# A nanobody against a bacterial acylphosphatase

This site posed a problem of mixed chemistry: exposed aromatic and aliphatic side chains lay among charges of both signs, beside a glycine-rich loop offering mostly backbone. A binder had to cover the greasy parts without leaving polar groups buried and unpaired.

The target was an acylphosphatase, possibly one domain of a larger protein, from an unclassified Candidatus Omnitrophota bacterium. The binder was a 117-residue nanobody, numbered sequentially rather than by an antibody scheme. All structures and effects on binding came from computation, not measurement.

Target sequence: MISRIHLFYSGYVQGVGFRFTAERIALSLGLKGWVKNLRDGRVEVVAEGEKGLLEDFMQQIQKSFLGRYIRDVEVAWEEATGEFESFEIGF

Starting nanobody: QVQLVESGGGLVQAGDSLRLSCAASGRTDLIYLMGWFRQAPGKERERVASINVRRDRTDYADSVKGRFTISRDNAKRTLYLQMNTLKPEDTAVYYCAAGDFFDKQYWGQGTQVTVSS

Computed backbone of the complex, before any changes:
Amino acid sequence: MISRIHLFYSGYVQGVGFRFTAERIALSLGLKGWVKNLRDGRVEVVAEGEKGLLEDFMQQIQKSFLGRYIRDVEVAWEEATGEFESFEIGF
Amino acid sequence: QVQLVESGGGLVQAGDSLRLSCAASGRTDLIYLMGWFRQAPGKERERVASINVRRDRTDYADSVKGRFTISRDNAKRTLYLQMNTLKPEDTAVYYCAAGDFFDKQYWGQGTQVTVSS
């Protein structure tokens, strides 16, 4: 069963290697989707995959060096679309 | 510090082709993402095309798929946008952009492209 998660990370999260780190973790877990910086200073992630792997993704982000820069994360579970072929980094 | 300088813009007729160039200088060894954006008067800046230079993966906005091609020359540290079959709605200031491993983003000053009917 495939699930979809929509994440918004707040804090000192831009300019610290967030997007590159998120891509590495997502690819290692076989997740598909994307990560990008928002103009308001947040980092936005959309990821699809097995629910347990999506939970692992969030845990690995939090336990990585990024965790010290994250003040808050908004988490939304959404209906998966299956639209993604890989995990991409965006602007 | 990375500097990006666009060139190749101009006034052309609908149906014409134009090639934009973006010369990158400075600490370009840490760049992993490059792309082209455009902004028409009164509109938000939109992504036109991007390339993940480490994985050699490209992505395009739907409005330009099949007409525009992003490419680069590593030896010259130059990014290109080949724009074919230009339409009046392609009129905009085109910006070169780059992202490094530290998530820092760099922008050029822009080059004007005007497509007349």

In the starting model, the binder's Leu33, Phe37, Ser50, Ala97 and Gln105 gathered around the target's last residue, Phe91. Binder Arg55 and Arg57 paired with target Glu23 and Glu88, while binder Asp103 met target Arg19 and the loop before it. Each design was compared with the baseline, the best sequence up to that point. All mutations were in the binder.

## 1. F101Y + D103T

F101Y + D103T was expected to lower affinity. In CDR3, Phe101 had packed on target Phe20, and Asp103 had salt-bridged target Arg19 and hydrogen-bonded to the backbone from Gly17 to Arg19. The mutant gave no reliable pose. Losing the carboxylate was a plausible cause, but the added tyrosine hydroxyl may also have mattered.

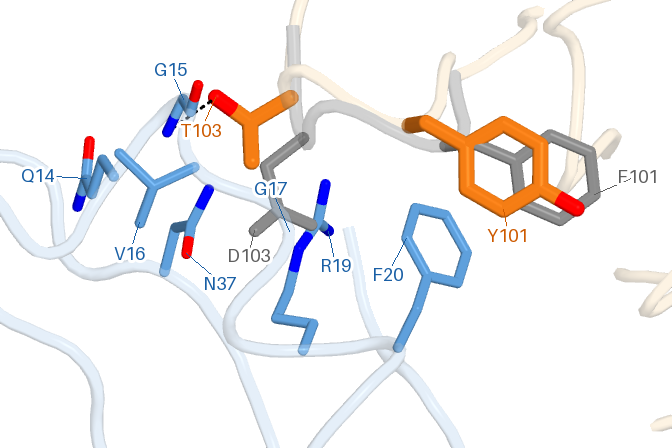
F101Y + D103T near target Gly17, Arg19 and Phe20, with old side chains in gray, new ones in orange and target residues in blue. Only one of the repeated predictions is pictured each time, with dashes for its possible hydrogen bonds; the description keeps to bonds found in a majority of the models.

## 2. G35E

Modelling G35E suggested poorer binding. Gly35 of CDR1 had only grazed target Phe91, and the mutant could not be placed with confidence. A large, charged side chain may have fitted badly beside that ring.

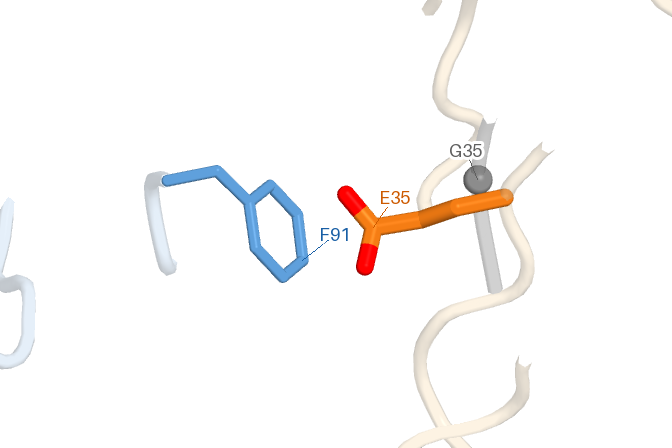
G35E beside target Phe91.

## 3. G99D + F102W

For G99D + F102W, the predicted verdict on binding was favorable. Gly99 in CDR3 had just brushed target Phe91, whereas Asp99 packed on it and salt-bridged target Arg19, which lost its hydrogen bond to binder Gln105. Trp102, like the phenylalanine before it, only skimmed the target's Gly15 to Gly17 loop. The new charge pair was the likelier explanation, though neither mutation was tested alone. Both entered the baseline.

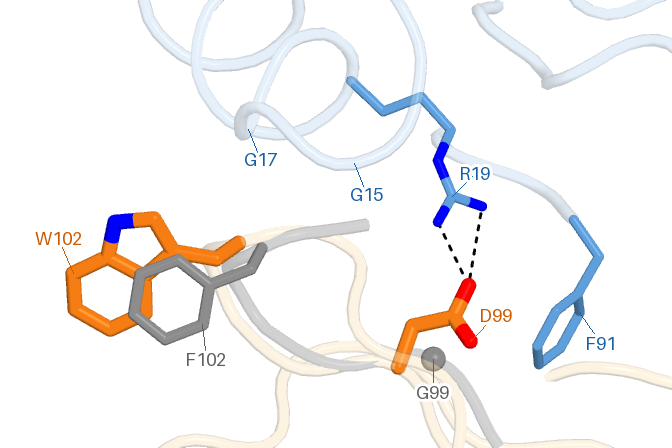
G99D + F102W with target Gly15, Gly17, Arg19 and Phe91.

## 4. Y32H + N52W

Y32H + N52W sharply lowered predicted affinity. Tyr32 in CDR1 had hydrogen-bonded to target Arg19 and packed on Ile89, while Asn52 in CDR2 had hydrogen-bonded to target Glu23. No dependable pose remained. Tryptophan may have crowded the space near Glu23, but its effect could not be separated from the histidine's.

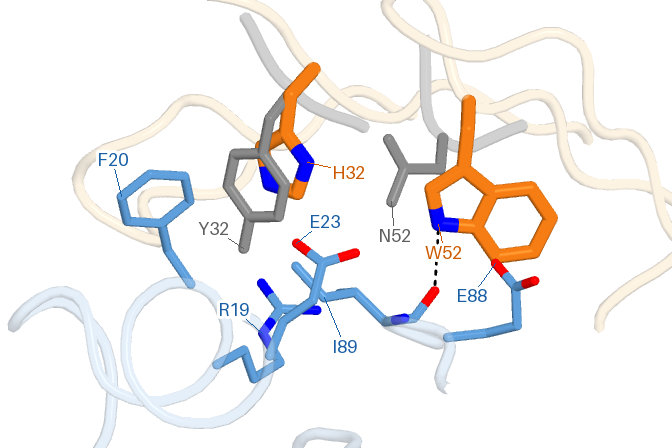
Y32H + N52W near target Arg19, Glu23 and Ile89.

## 5. N52Y

N52Y was expected to weaken binding greatly. It replaced the small amide that bonded to target Glu23 with an aromatic ring, and the model found no convincing complex. This suggested that a compact hydrogen-bond donor suited the position.

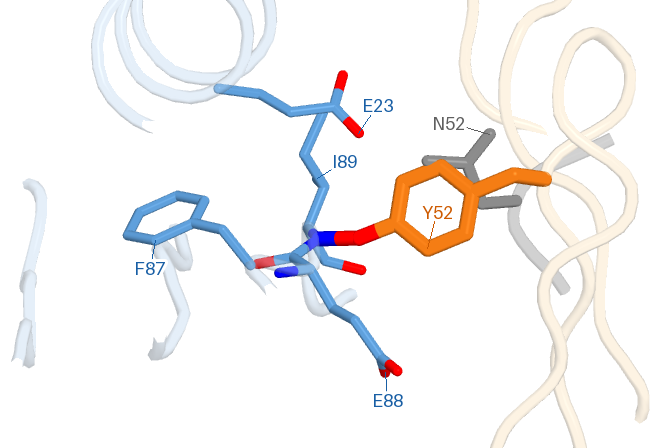
N52Y with target Glu23, Phe87, Glu88 and Ile89.

## 6. L33S

Modelling L33S suggested much poorer binding. Leu33 in CDR1 had lain against target Ile89, Gly90 and Phe91, and with serine the pose became uncertain. A short, polar side chain probably left too much of this hydrophobic stretch uncovered.

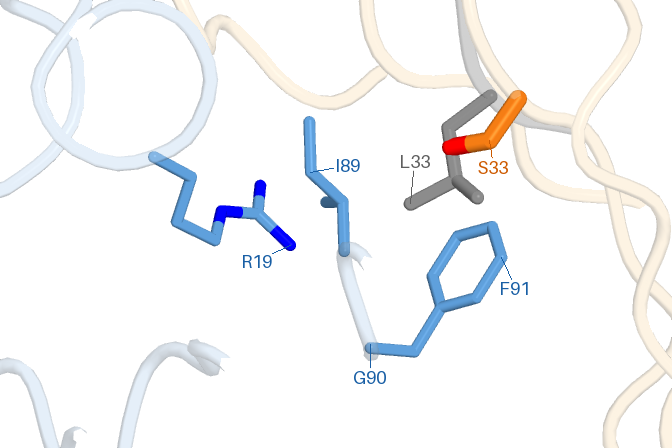
L33S beside target Ile89, Gly90 and Phe91.

## 7. R54L + D103T

The computed verdict on R54L + D103T was unfavorable. Arg54 in CDR2 had made no lasting contact, and Leu54 packed on target Phe20. Thr103, however, scarcely reached target Gly15, giving up the aspartate's Arg19 salt bridge and backbone hydrogen bonds. Those losses appeared to outweigh the added packing, which also involved binder Phe101 and Gln105.

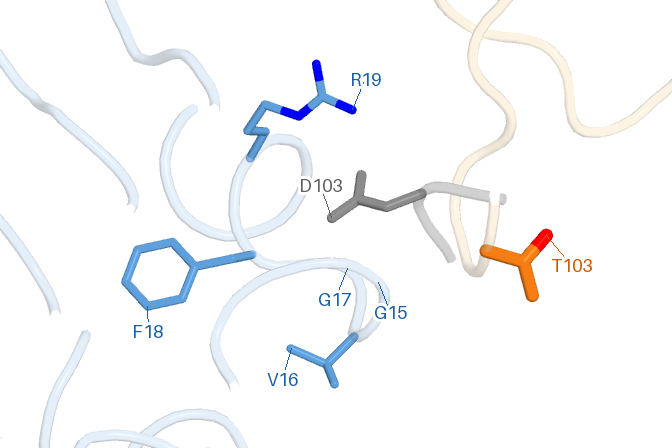
D103T beside the target segment from Gly15 to Arg19.

## 8. G35E + R55T

With G35E + R55T, predicted affinity was about unchanged. Arg55 in CDR2 had salt-bridged target Glu23, packed on Leu27 and hydrogen-bonded to Ser86 and the Phe87 backbone. Thr55 only grazed target Glu88, and Glu35 made no stable contact.

The pose shifted: binder Arg54 took over the Glu23 salt bridge, binder Asp59 met target Phe91 as Phe37 left it, and Trp102 formed a backbone hydrogen bond with target Gly17. This rearrangement may have offset the losses. The baseline was kept.

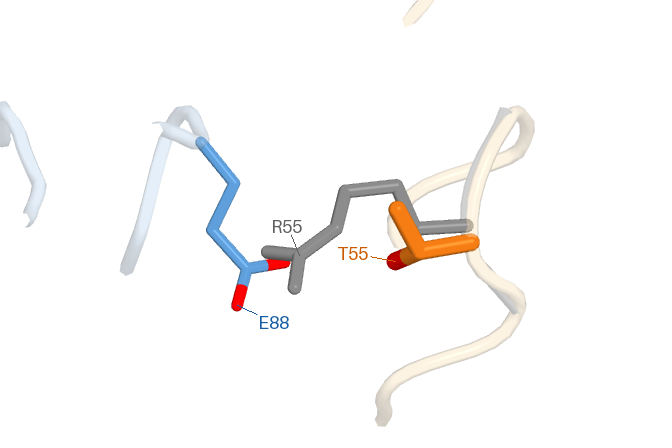
R55T near target Glu88, with the old binder laid onto the new pose.

## 9. Y32L

Y32L was expected to raise affinity. The tyrosine's hydrogen bond to target Arg19 and its packing on Ile89 gave way to leucine packing on target Phe20. CDR3 also adjusted, with Phe101 meeting target Gly17, Trp102 meeting Val16, and Asp103 exchanging a backbone hydrogen bond at Gly17 for one at Gly15. The smaller, nonpolar side chain may have let the binder settle better over Phe20 and the loop. Y32L was carried forward.

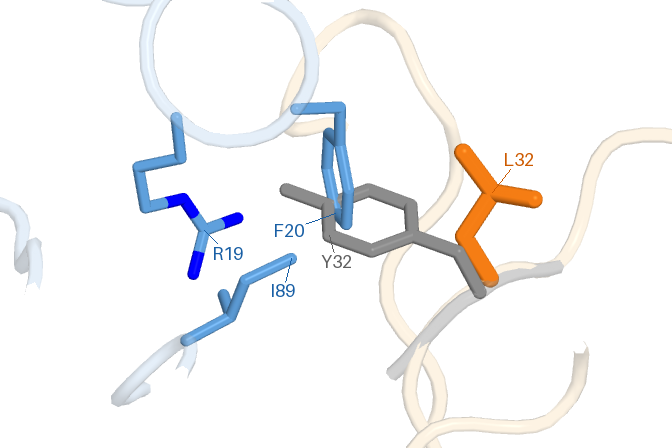
Y32L among target Arg19, Phe20 and Ile89.

## 10. L32I + L33F

Modelling L32I + L33F pointed to much weaker binding. Both leucines had packed on target Phe20, Leu33 also on Phe91, and the mutant had no trustworthy pose. Both replacements were hydrophobic, so shape was the likely problem, whether from isoleucine's branching, phenylalanine's bulk or both.

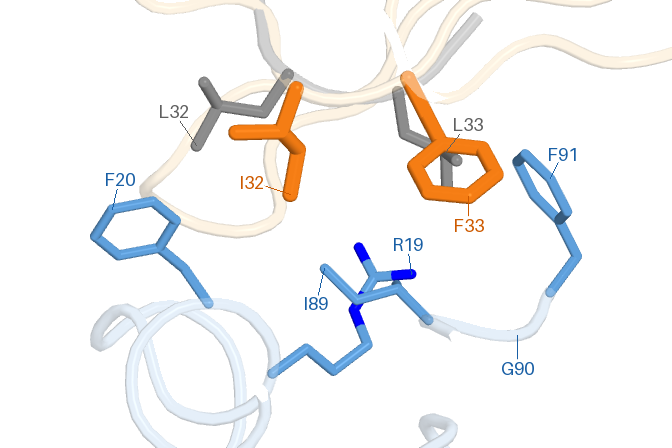
L32I + L33F near target Phe20, Ile89 and Phe91.

## 11. L33F + D103Y

For L33F + D103Y, the predicted verdict was strongly unfavorable. Besides enlarging the side chain between target Phe20 and Phe91, it removed the carboxylate that bound target Arg19, Asn37 and the Gly15 backbone. No confident placement emerged, and either ring could have been responsible.

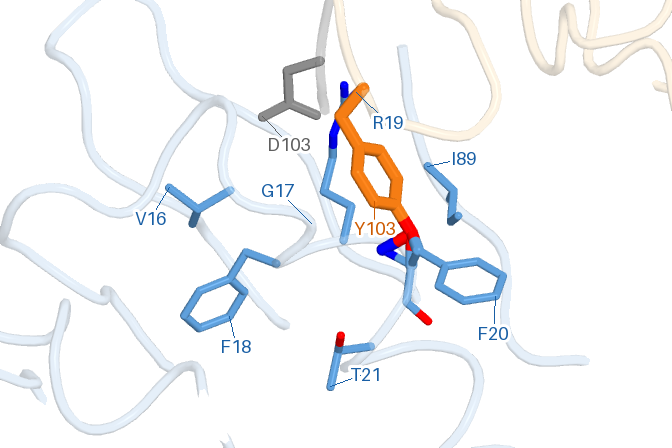
D103Y near target Val16, Gly17, Phe18 and Arg19.

## 12. N52Y

On the baseline containing Leu32, N52Y lowered predicted affinity, though less severely than in design 5. This time a pose held, with Tyr52 packed on target Phe20, Glu23 and Ile89, but the hydrogen bond to Glu23 was gone. The target's Ser86 also switched its hydrogen bond from binder Arg55 to Arg57. Extra packing apparently did not pay for covering a carboxylate without bonding to it.

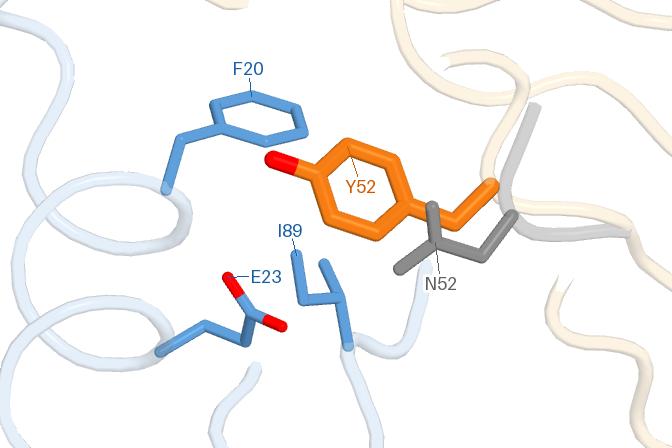
N52Y with target Phe20, Glu23 and Ile89.

## 13. R55Q + F101G

R55Q + F101G was expected to reduce affinity steeply. Gln55 packed on target Glu88 but kept none of the arginine's links to Glu23, Leu27, Ser86 and Phe87. Gly101 lacked the ring that had covered target Gly17 and Phe20. Binder Leu32 also left Phe20, and Asn52 lost Glu23. The target helix was thus stripped of both polar and nonpolar partners, though neither mutation could be blamed alone.

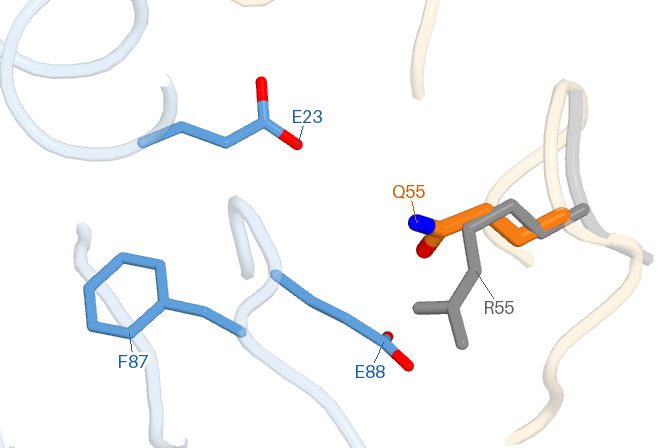
R55Q near target Glu23, Phe87 and Glu88, with the old binder laid onto the new pose.

## 14. A97W

Modelling A97W suggested much stronger binding. Ala97, at the base of CDR3, had by then only marginal contact with target Phe91, whereas Trp97 packed against it. Binder Asp99 left that ring and framework Arg47 joined it, while Leu33 gained target Ile89 and Arg54 gained Phe20. The broad indole probably completed a pocket around Phe91. A97W joined the baseline.

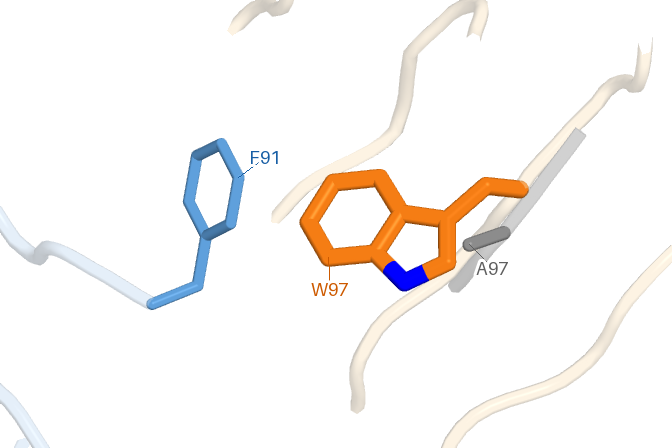
A97W beside target Phe91.

## 15. W97I

The computed verdict on W97I was strongly unfavorable. Isoleucine still packed on target Phe91, and binder Asp99 returned to it, so a simple loss of contact did not explain the drop. Tryptophan's size and flat aromatic face probably supplied a fit that alanine and isoleucine could not.

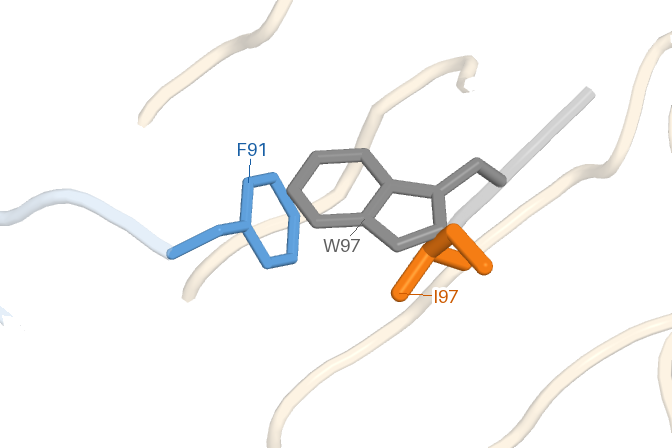
W97I beside target Phe91.

## 16. D103Q

D103Q greatly lowered predicted affinity. Glutamine kept hydrogen bonds to target Asn37 and the Gly15 backbone and added one to Gln14, but lost the Arg19 salt bridge. Binder Leu33 also slipped off target Phe91. This isolated mutation suggested that neutral hydrogen bonds could not replace a short, negatively charged side chain here.

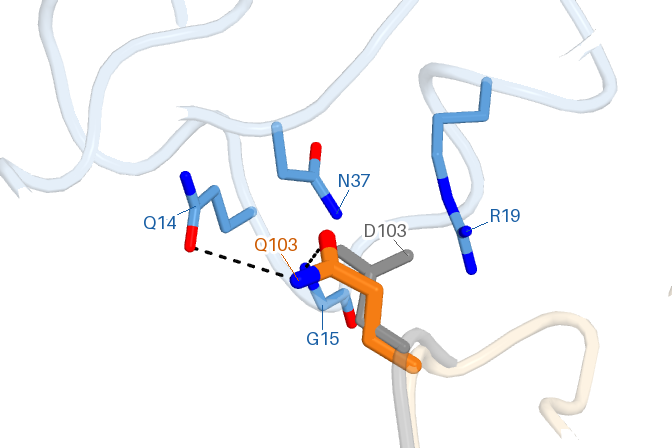
D103Q with target Gln14, Gly15, Arg19 and Asn37.

## 17. D56G

D56G was expected to leave affinity essentially intact. Neither aspartate nor glycine at this CDR2 position made consistent contact with the target, which fitted the neutral result. The mutation was not retained.

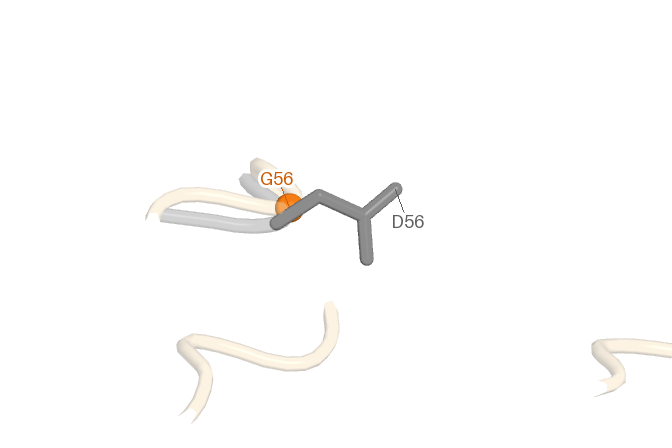
D56G, with no target residue close enough to be drawn.

## 18. D99E + F101Y

Modelling D99E + F101Y suggested far poorer binding. Glu99 still salt-bridged target Arg19, and Tyr101 still packed on target Gly17 and Phe20. Only binder Arg57's packing on target Ser86 disappeared, so the contacts did not explain so large a decline. The longer acid or the added hydroxyl may have strained a close fit.

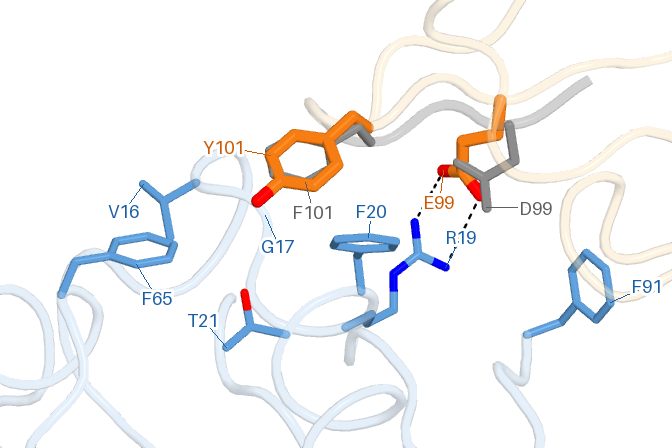
D99E + F101Y near target Gly17, Arg19, Phe20 and Phe91.

## What the target asked of a binder

Design 14 was the best overall, carrying Y32L + A97W + G99D + F102W. It had a confidently modelled interface and was predicted to bind far better than the starting nanobody.

Final nanobody: QVQLVESGGGLVQAGDSLRLSCAASGRTDLILLMGWFRQAPGKERERVASINVRRDRTDYADSVKGRFTISRDNAKRTLYLQMNTLKPEDTAVYYCWADDFWDKQYWGQGTQVTVSS

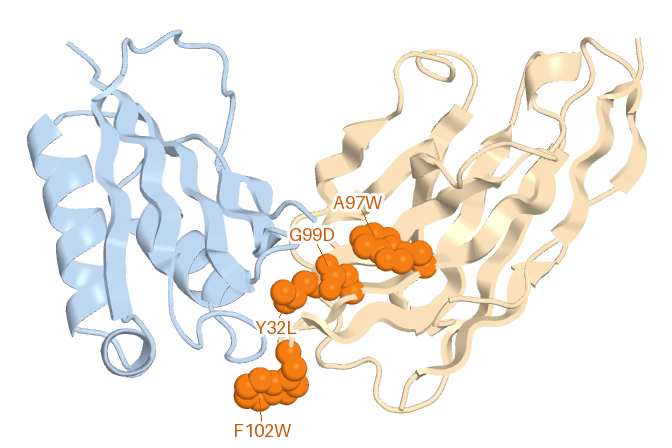
The final complex, with the target in pale blue, the binder in pale orange and side chains that differ from the start as orange spheres.

The predictions favored enclosing target Phe91 with a large aromatic at binder position 97, supported by Leu33, Phe37, Arg47 and Ser50. Over target Phe20 and Ile89, they favored leucines at binder positions 32 and 33, with Phe101 covering Phe20 and Gly17.

Target Arg19 was best served by short acids. Binder Asp103 also engaged target Asn37 and the loop backbone, and Asp99 added another salt bridge, although it arrived together with Trp102 and its own share was uncertain. The acidic patch at target Glu23 and Glu88 suited the binder's small donor Asn52 and its arginines at 54, 55 and 57, though Arg55 was dispensable in one shifted pose.

The predictions argued against removing the charge at 103, placing an aromatic at 52, putting serine at 33 or shrinking Trp97. Even conservative pairs of mutations at 32 and 33, or at 99 and 101, fared badly, suggesting that this surface needed the right shape as well as the right chemistry.